# Editing a nanobody against a winged helix-turn-helix protein

The target was a winged helix-turn-helix domain-containing protein from Pseudomonadota.

Target sequence: VWADGVQLILKRRELALIESLIRRAGRVIQRASLIDEVYGFDDEISSNTLDSHISRLRAKLAEANAGVAIHPVRGVGYILDHD

Starting nanobody, numbered sequentially like the target: QVQLVESGGGPVEAGGSLRLSCAASGRTSSIYLMAWFRQAPGKEREFLSVLLWSLGIASIADSVKGRFTMSRDPAKITVYLQMNGLKPEDTAVYYCAAITRKRYNFVTSPSDYDDWGQGTQVTVSS

The predicted pose of the binder on its target:
Amino acid sequence: VWADGVQLILKRRELALIESLIRRAGRVIQRASLIDEVYGFDDEISSNTLDSHISRLRAKLAEANAGVAIHPVRGVGYILDHD
Amino acid sequence: QVQLVESGGGPVEAGGSLRLSCAASGRTSSIYLMAWFRQAPGKEREFLSVLLWSLGIASIADSVKGRFTMSRDPAKITVYLQMNGLKPEDTAVYYCAAITRKRYNFVTSPSDYDDWGQGTQVTVSS
């Protein structure tokens, strides 16, 4: 249930990712940091899994016209910022 | 240029709950992020939570995760801090803050917030 009349339905990993990115909005977050925070040591996670979850989250943010975007930073990680 | 007014503080017994409110006015269409901080006597302001205004999604500091939650009411242009399981160490002045600019470095740093409320006192007795 979301304000602005838009309901954004996020799966557990997608919600954890955006919560981590919001806490560091405007800063590039390293891939390793995101993996540690969202997936923990109990999960066997490759960088491809992170990229897939980020790709889905980016699409959902765009569809909801959220006013923010997640951008990849080649070789480093991701950044959430104004858009 | 955004005015923020906190309310809802006061005395509460340990184990109790309080909900703080922060009503925004002024140039509220420029609000990007809103946050709660607290400051106990003799200590620095401590980051508690930040909320992305456009989506109403919040991130909560680890130290209070599971006990505190942050939410908003876009019609009232208000954010809330729901505090459960309160402990004497939660005694502090609680501040609401906003980022309305596109430039900032650390959303957990008080220095990146230009718009602040006056604060509301929460006192948790044992």
């Amino acid at each position: 249930v979301w304000a602005d009349g838009v309901q954004l339905i996020l799966k557990r990993r997608e919600l954890a990712l955006i919560e981590s990115l919001i806490r560091r909005a405007g800063r590039v977050i390293q891939r390793a940091s995101l993996i540690d925070e969202v997936y923990g040591f109990d999960d066997e996670i490759s960088s491809n899994t992170l990229d897939s979850h980020i790709s889905r989250l980016r699409a959902k943010l765009a569809e909801a016209n959220a006013g923010v975007a997640i951008h990849p930073v080649r070789g480093v990680g991701y950044i959430l910022d104004h858009d | 240029q955004v005015q923020l007014v906190e309310s809802g503080g006061g005395p509460v017994e340990a184990g109790g709950s309080l909900r703080l409110s922060c009503a925004a006015s002024g140039r509220t269409s420029s609000i990007y992020l809103m946050a709660w901080f607290r400051q106990a006597p003799g200590k620095e302001r401590e980051f508690l939570s930040v909320l992305l205004w456009s989506l109403g999604i919040a991130s909560i500091a680890d130290s209070v995760k599971g006990r505190f939650t942050m939410s908003r009411d876009p019609a009232k242009i208000t954010v809330y801090l729901q505090m459960n399981g309160l402990k004497p160490e939660d005694t502090a002045v609680y501040y609401c803050a906003a980022i309305t600019r596109k430039r900032y470095n650390f959303v957990t740093s008080p220095s990146d917030y230009d718009d602040w409320g006056q604060g509301t006192q929460v006192t948790v007795s044992s």

Every structure and binding outcome described here was computed, and none was measured.

## L55M

The binder's L55, in CDR2, lay against target L8 and A66. With methionine there, predicted affinity fell, so the starting design remained the reference. M55 kept A66 but traded L8 for target V1 and L61. Leucine's particular shape may have suited this hydrophobic patch better than a flexible, unbranched chain.

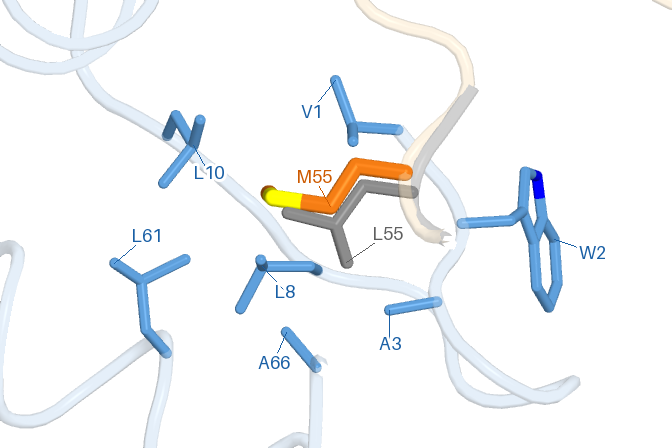
L55M near target L8, L61 and A66, with the old side chain gray, the new one orange and target residues blue. These views use one predicted model apiece and draw its polar contacts as dashes; the description keeps to bonds found in a majority of the models.

## S54L

Next door, S54 formed a hydrogen bond to the backbone of target A66. Replacing it with leucine was computed to be unfavorable. L54 only grazed target W2, A3, A66 and G67, probably too little to repay the loss of the hydroxyl.

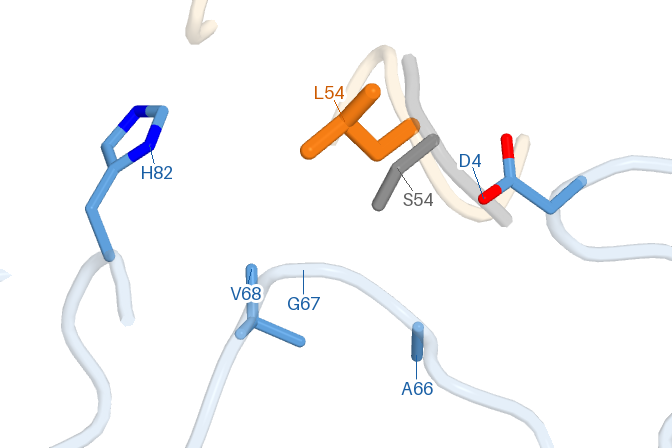
S54L beside target A66, G67 and V68.

## F106V

In CDR3, F106 rested on target R27. Computed binding was essentially unchanged with valine, and the reference stayed. V106 hardly reached R27, suggesting that the aromatic ring was dispensable in this background.

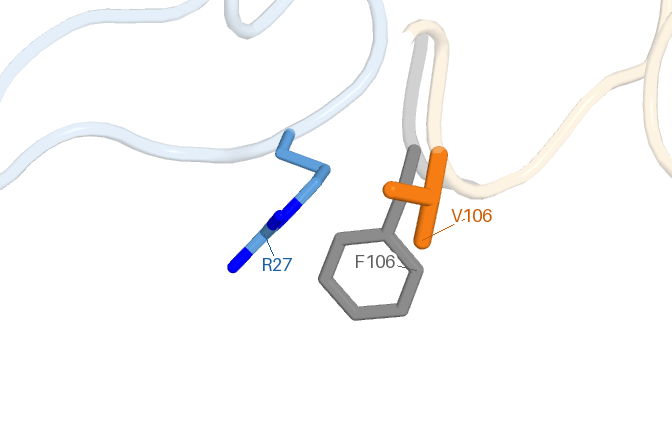
F106V with target R27.

## S59L/F106S

S59 in CDR2 contacted target E19 and R23 and hydrogen-bonded to the E19 backbone, while F106 leaned on target R27. The double variant was a poorer predicted binder. L59 added target I22 but lost the hydrogen bond, S106 had no lasting partner, and binder D62 lost its salt bridge to R23. Either edit could have been responsible.

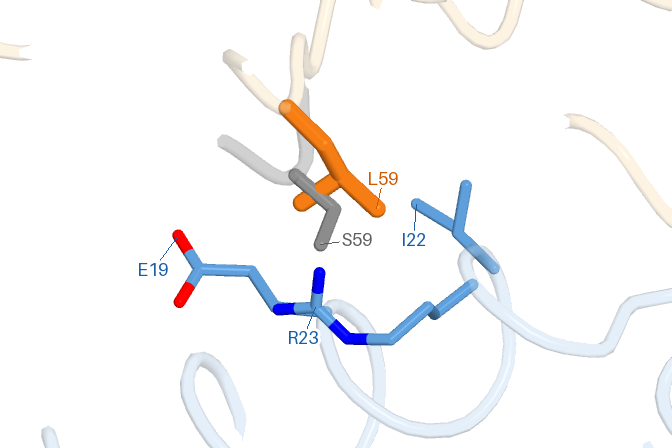
S59L against target E19, I22 and R23.

## V50L/I57L

Both edits fell in CDR2, where V50 skimmed target I22 and R23 and I57 sat on target I18 and I22. Computed binding went down. L50 now met I22, and L57 added target V1, but the S59 hydrogen bond and D62 salt bridge disappeared. The leucines may have fitted the helix at the expense of their polar neighbors.

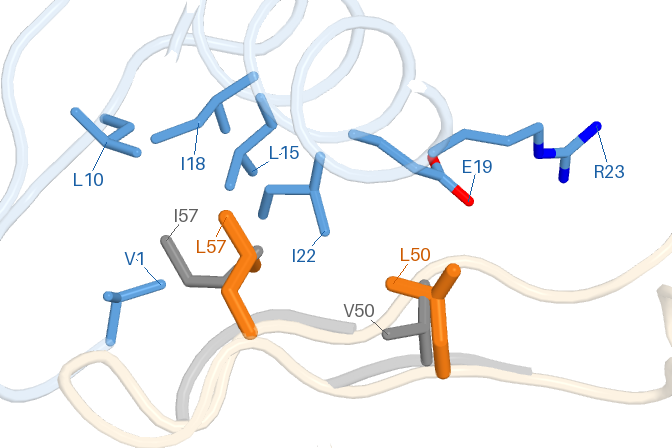
I57L and V50L near target I18, I22 and R23.

## L33R

L33 in CDR1 made only glancing contact with target A25. Arginine here sent predicted affinity sharply down. The complex could not be modelled reliably, so no new contacts could be assigned. A long, charged side chain was plausibly hard to accommodate so near a largely nonpolar surface.

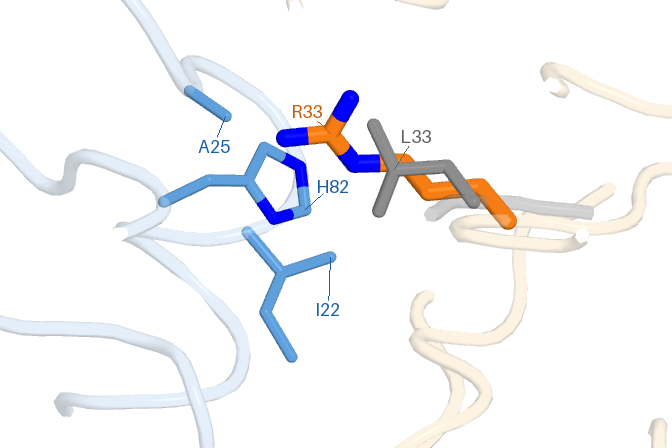
L33R with target I22, A25 and H82.

## V107I

V107 in CDR3 lay against target R23. The isoleucine variant was a poorer predicted binder. I107 touched the same residue, so the contacts did not explain the drop, though room for an extra carbon may have been limited.

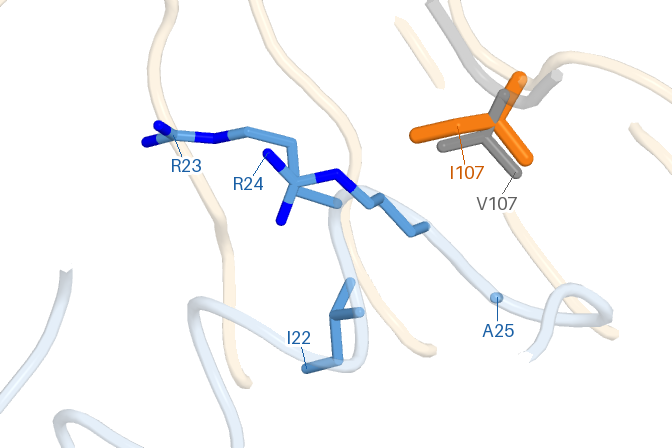
V107I beside target I22, R23, R24 and A25.

## Y32I

The CDR1 residue Y32 touched target H82. With isoleucine, predicted affinity rose, and this variant became the reference. I32 itself had no persistent contact, and the D62 salt bridge was lost. However, binder Y104 gained a hydrogen bond to the H82 backbone, and S54 settled against target A66. Removing the ring may have let neighboring loops seat better.

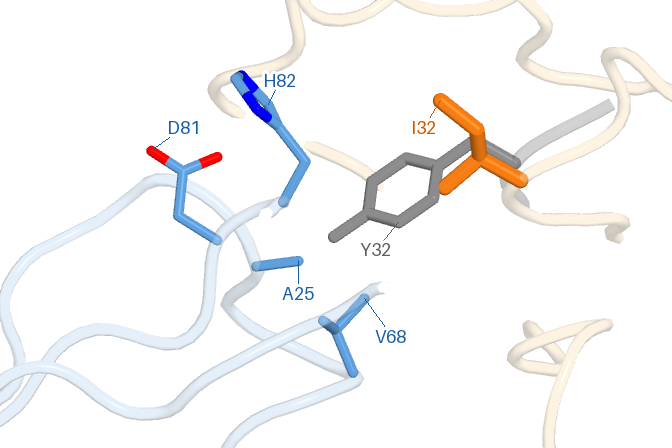
Y32I near target V68, D81 and H82.

## Y104W

Besides its hydrogen bond to the H82 backbone, Y104 in CDR3 covered target A25 and G26. Tryptophan was computed to be unfavorable. W104 spread over target A25, V68, D81 and H82, without the hydrogen bond or the G26 contact. Its larger ring may have fitted awkwardly despite that reach.

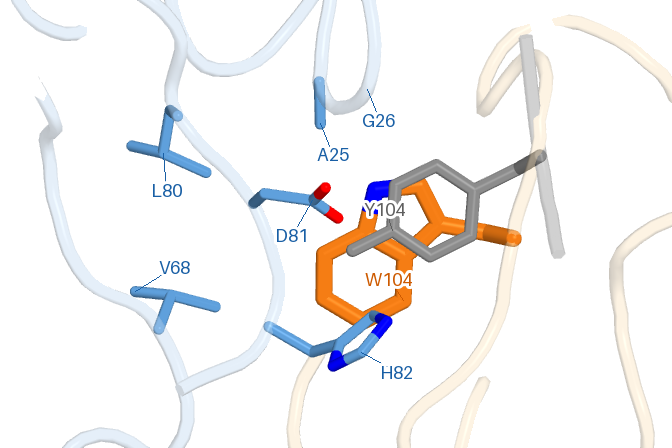
Y104W among target A25, G26, V68, D81 and H82.

## T108Q

T108 in CDR3 only brushed target R23. Computed binding went up with glutamine, and the edit joined Y32I in the reference. Q108 hydrogen-bonded to the R23 backbone, binder V107 formed a main-chain hydrogen bond with target A25, and F106 gained target R24. Although Y104 lost its bond to H82, the longer amide side chain seemed to anchor CDR3 at the end of the target helix.

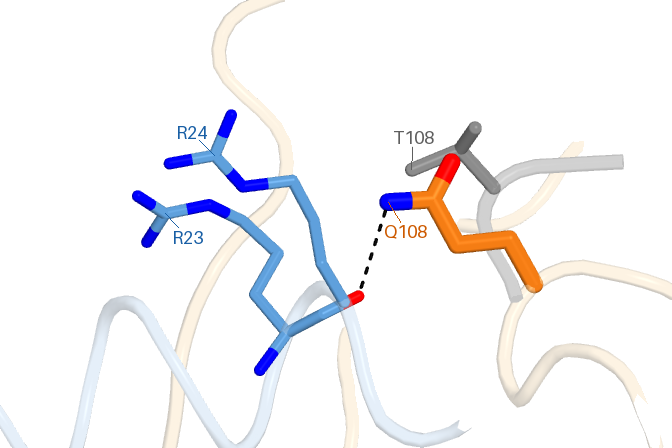
T108Q with target R23 and R24.

## V107R

V107 now nestled against target R23, R24 and A25, with its main chain bonded to A25. Changing it to arginine made a far poorer predicted binder. R107 kept only the main-chain bond, and the pose shifted. The D62 salt bridge returned, but I57 left target I22 and Y104 left target A25 and G26. Both bulk and positive charge probably counted against it among the target's arginines.

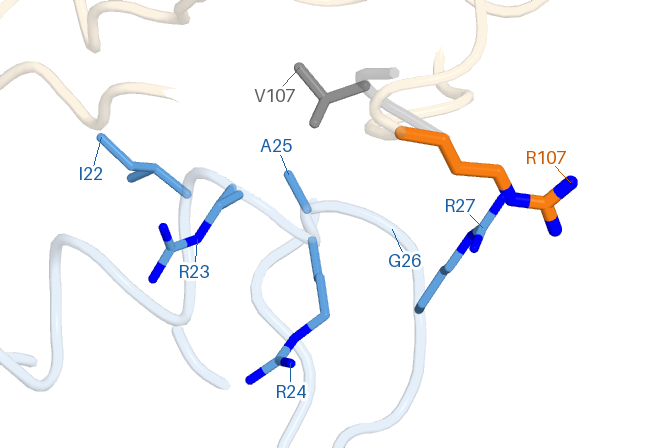
V107R along target residues I22 to R27.

## L33V

In this reference, L33 just reached target I22. Predicted affinity fell when it was shortened to valine. V33 made no consistent target contact, and the changes elsewhere, including a restored S54 hydrogen bond, did not explain the loss. Given the arginine result too, leucine may have helped by supporting the binding loops.

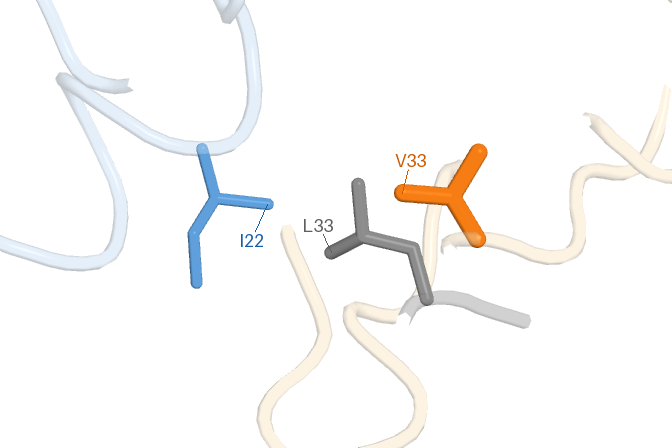
L33V with target I22.

## G56H/N105R

G56 in CDR2 had no regular partner, and N105 in CDR3 lightly touched target A25, G26 and R27. The pair left computed binding about level and was not carried forward. H56 met target W2, while R105 stayed as peripheral as the asparagine. Both sites appeared tolerant, although opposing effects could have cancelled.

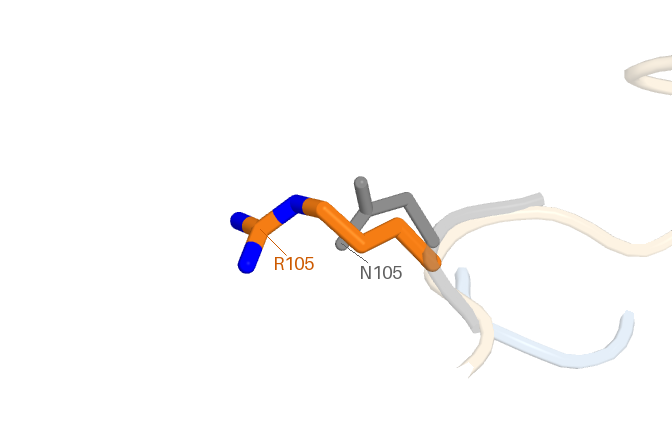
N105R, with no target residue close enough to be drawn.

## L55I

By this point L55 only skirted target K60, L61 and A64. The switch to isoleucine was computed to be unfavorable. I55 engaged target L8 and A66, but in CDR3, F106 lost target R24 and V107 lost its main-chain bond to A25. As with methionine, a different hydrophobic shape may have altered how the binder sat.

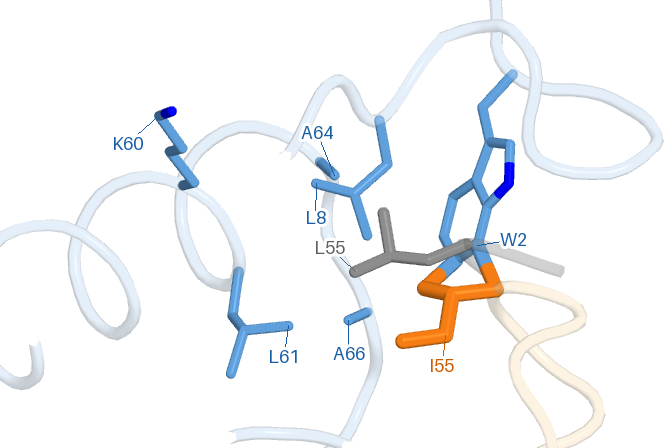
L55I near target L8, K60, L61, A64 and A66.

## F106G

F106 lay across target R24 and R27. With glycine in its place, computed binding went down. Those contacts vanished, and the main-chain bond to target A25 passed from V107 to G106. Since valine had been tolerated earlier, the loop may have needed some side chain here, for packing or stiffness, though not necessarily a ring.

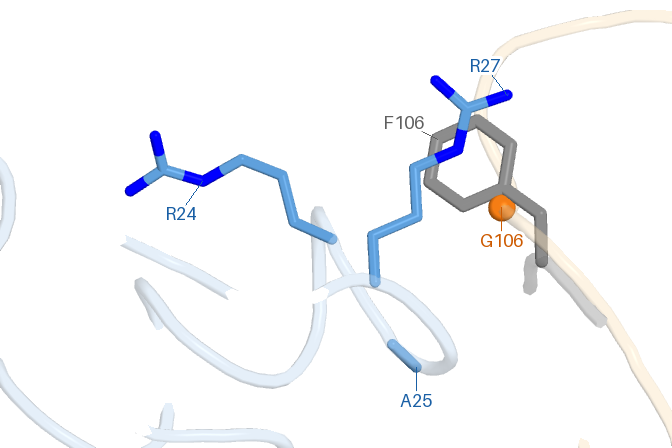
F106G with target R24, A25 and R27.

## L52F/S59N

In CDR2, L52 bridged target I22 and V68, while S59 contacted and hydrogen-bonded to target E19 and R23. Predicted affinity fell steeply for this pair. The nanobody adopted a different pose, with F52 on target L15, I18, E19 and I22, and N59 on target L10 and L15, bonded to the L10 backbone. One or both larger side chains probably could not fit the original arrangement.

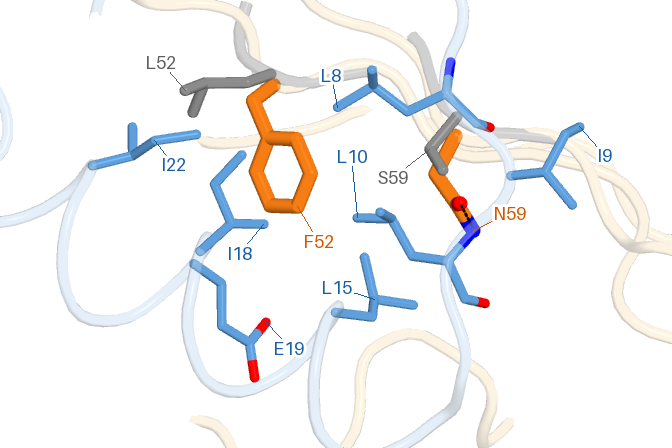
S59N and L52F near target L10, L15, I18, E19 and I22, with the old binder laid onto the new pose.

## S59A/Y104F

These edits each removed a hydroxyl, one from S59, bonded to target E19 and R23, and one from Y104, which lay on target A25, G26 and D81. The result was a better predicted binder and became the reference. A59 fitted against E19, I22 and R23, and F104 against A25, V68, D81 and H82. The backbones of binder I60 and N105 gained hydrogen bonds to target R23 and R27, respectively, while K102 left H82 and V107 left R23. Trimming may have allowed a closer fit, but neither edit was tested alone.

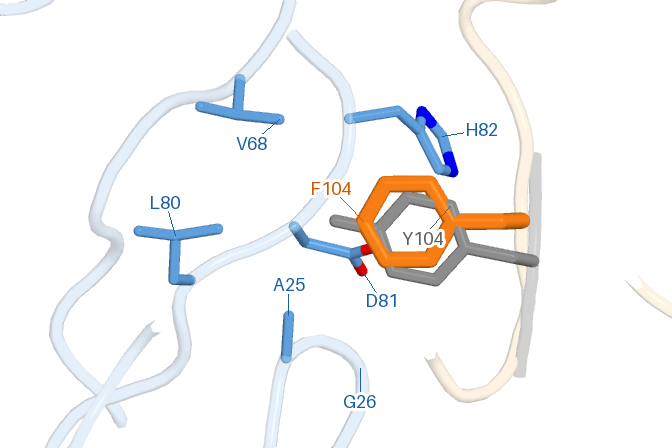
Y104F among target A25, V68, D81 and H82.

## G56S/A59L

G56 lay just within reach of target W2, and A59 sat against target E19, I22 and R23. Together the edits were computed to be strongly unfavorable. S56 and L59 kept the same partners, but binder V50 lost I22, L52 lost target V68, and I60 lost its bond to R23. Leucine may have wedged CDR2 away from the helix, in keeping with the other variants that enlarged position 59, though S56 could have contributed.

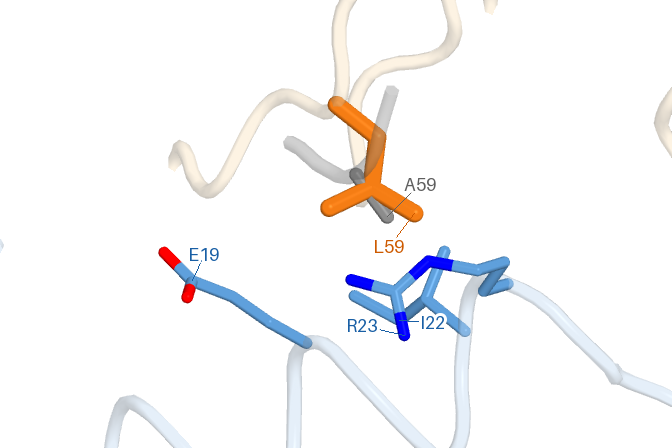
A59L against target E19, I22 and R23.

## The best design and what the target wants

The best design carried Y32I/S59A/Y104F/T108Q. It was a far better predicted binder than the start, and its interface was modelled with confidence.

Final sequence: QVQLVESGGGPVEAGGSLRLSCAASGRTSSIILMAWFRQAPGKEREFLSVLLWSLGIAAIADSVKGRFTMSRDPAKITVYLQMNGLKPEDTAVYYCAAITRKRFNFVQSPSDYDDWGQGTQVTVSS

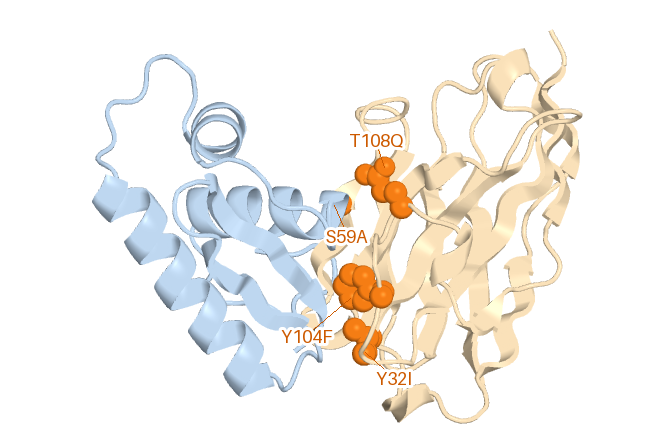
The final complex, with the target pale blue, the binder pale orange and side chains that differ from the start as orange spheres.

The predictions favored moderately sized aliphatic side chains in CDR2, with V50, L52 and I57 gathered around target I22 and extending to L15, I18 and V68. They also favored serine at binder position 54, beside target A66, and leucine at 55 and 33. Position 59, facing target E19 and R23, did best small, though it was only ever edited in pairs. At 32, isoleucine, which ended up against target G67, was preferred to tyrosine.

In CDR3, the models favored phenylalanine at 104, alongside A59, to cover target A25, V68, D81 and H82. They also favored a hydrophobic side chain at 106 near target R24 and R27, a compact valine at 107 bonded through its main chain to target A25, and glutamine at 108 reaching the target R23 backbone. Hydrogen bonds involving backbone atoms appeared more useful than the D62 salt bridge, which the best design lacked.

Above all, the predictions argued against arginine at binder positions 33 and 107 and against the pairs that added bulk at 59. Tryptophan at 104 and glycine at 106 were also disfavored.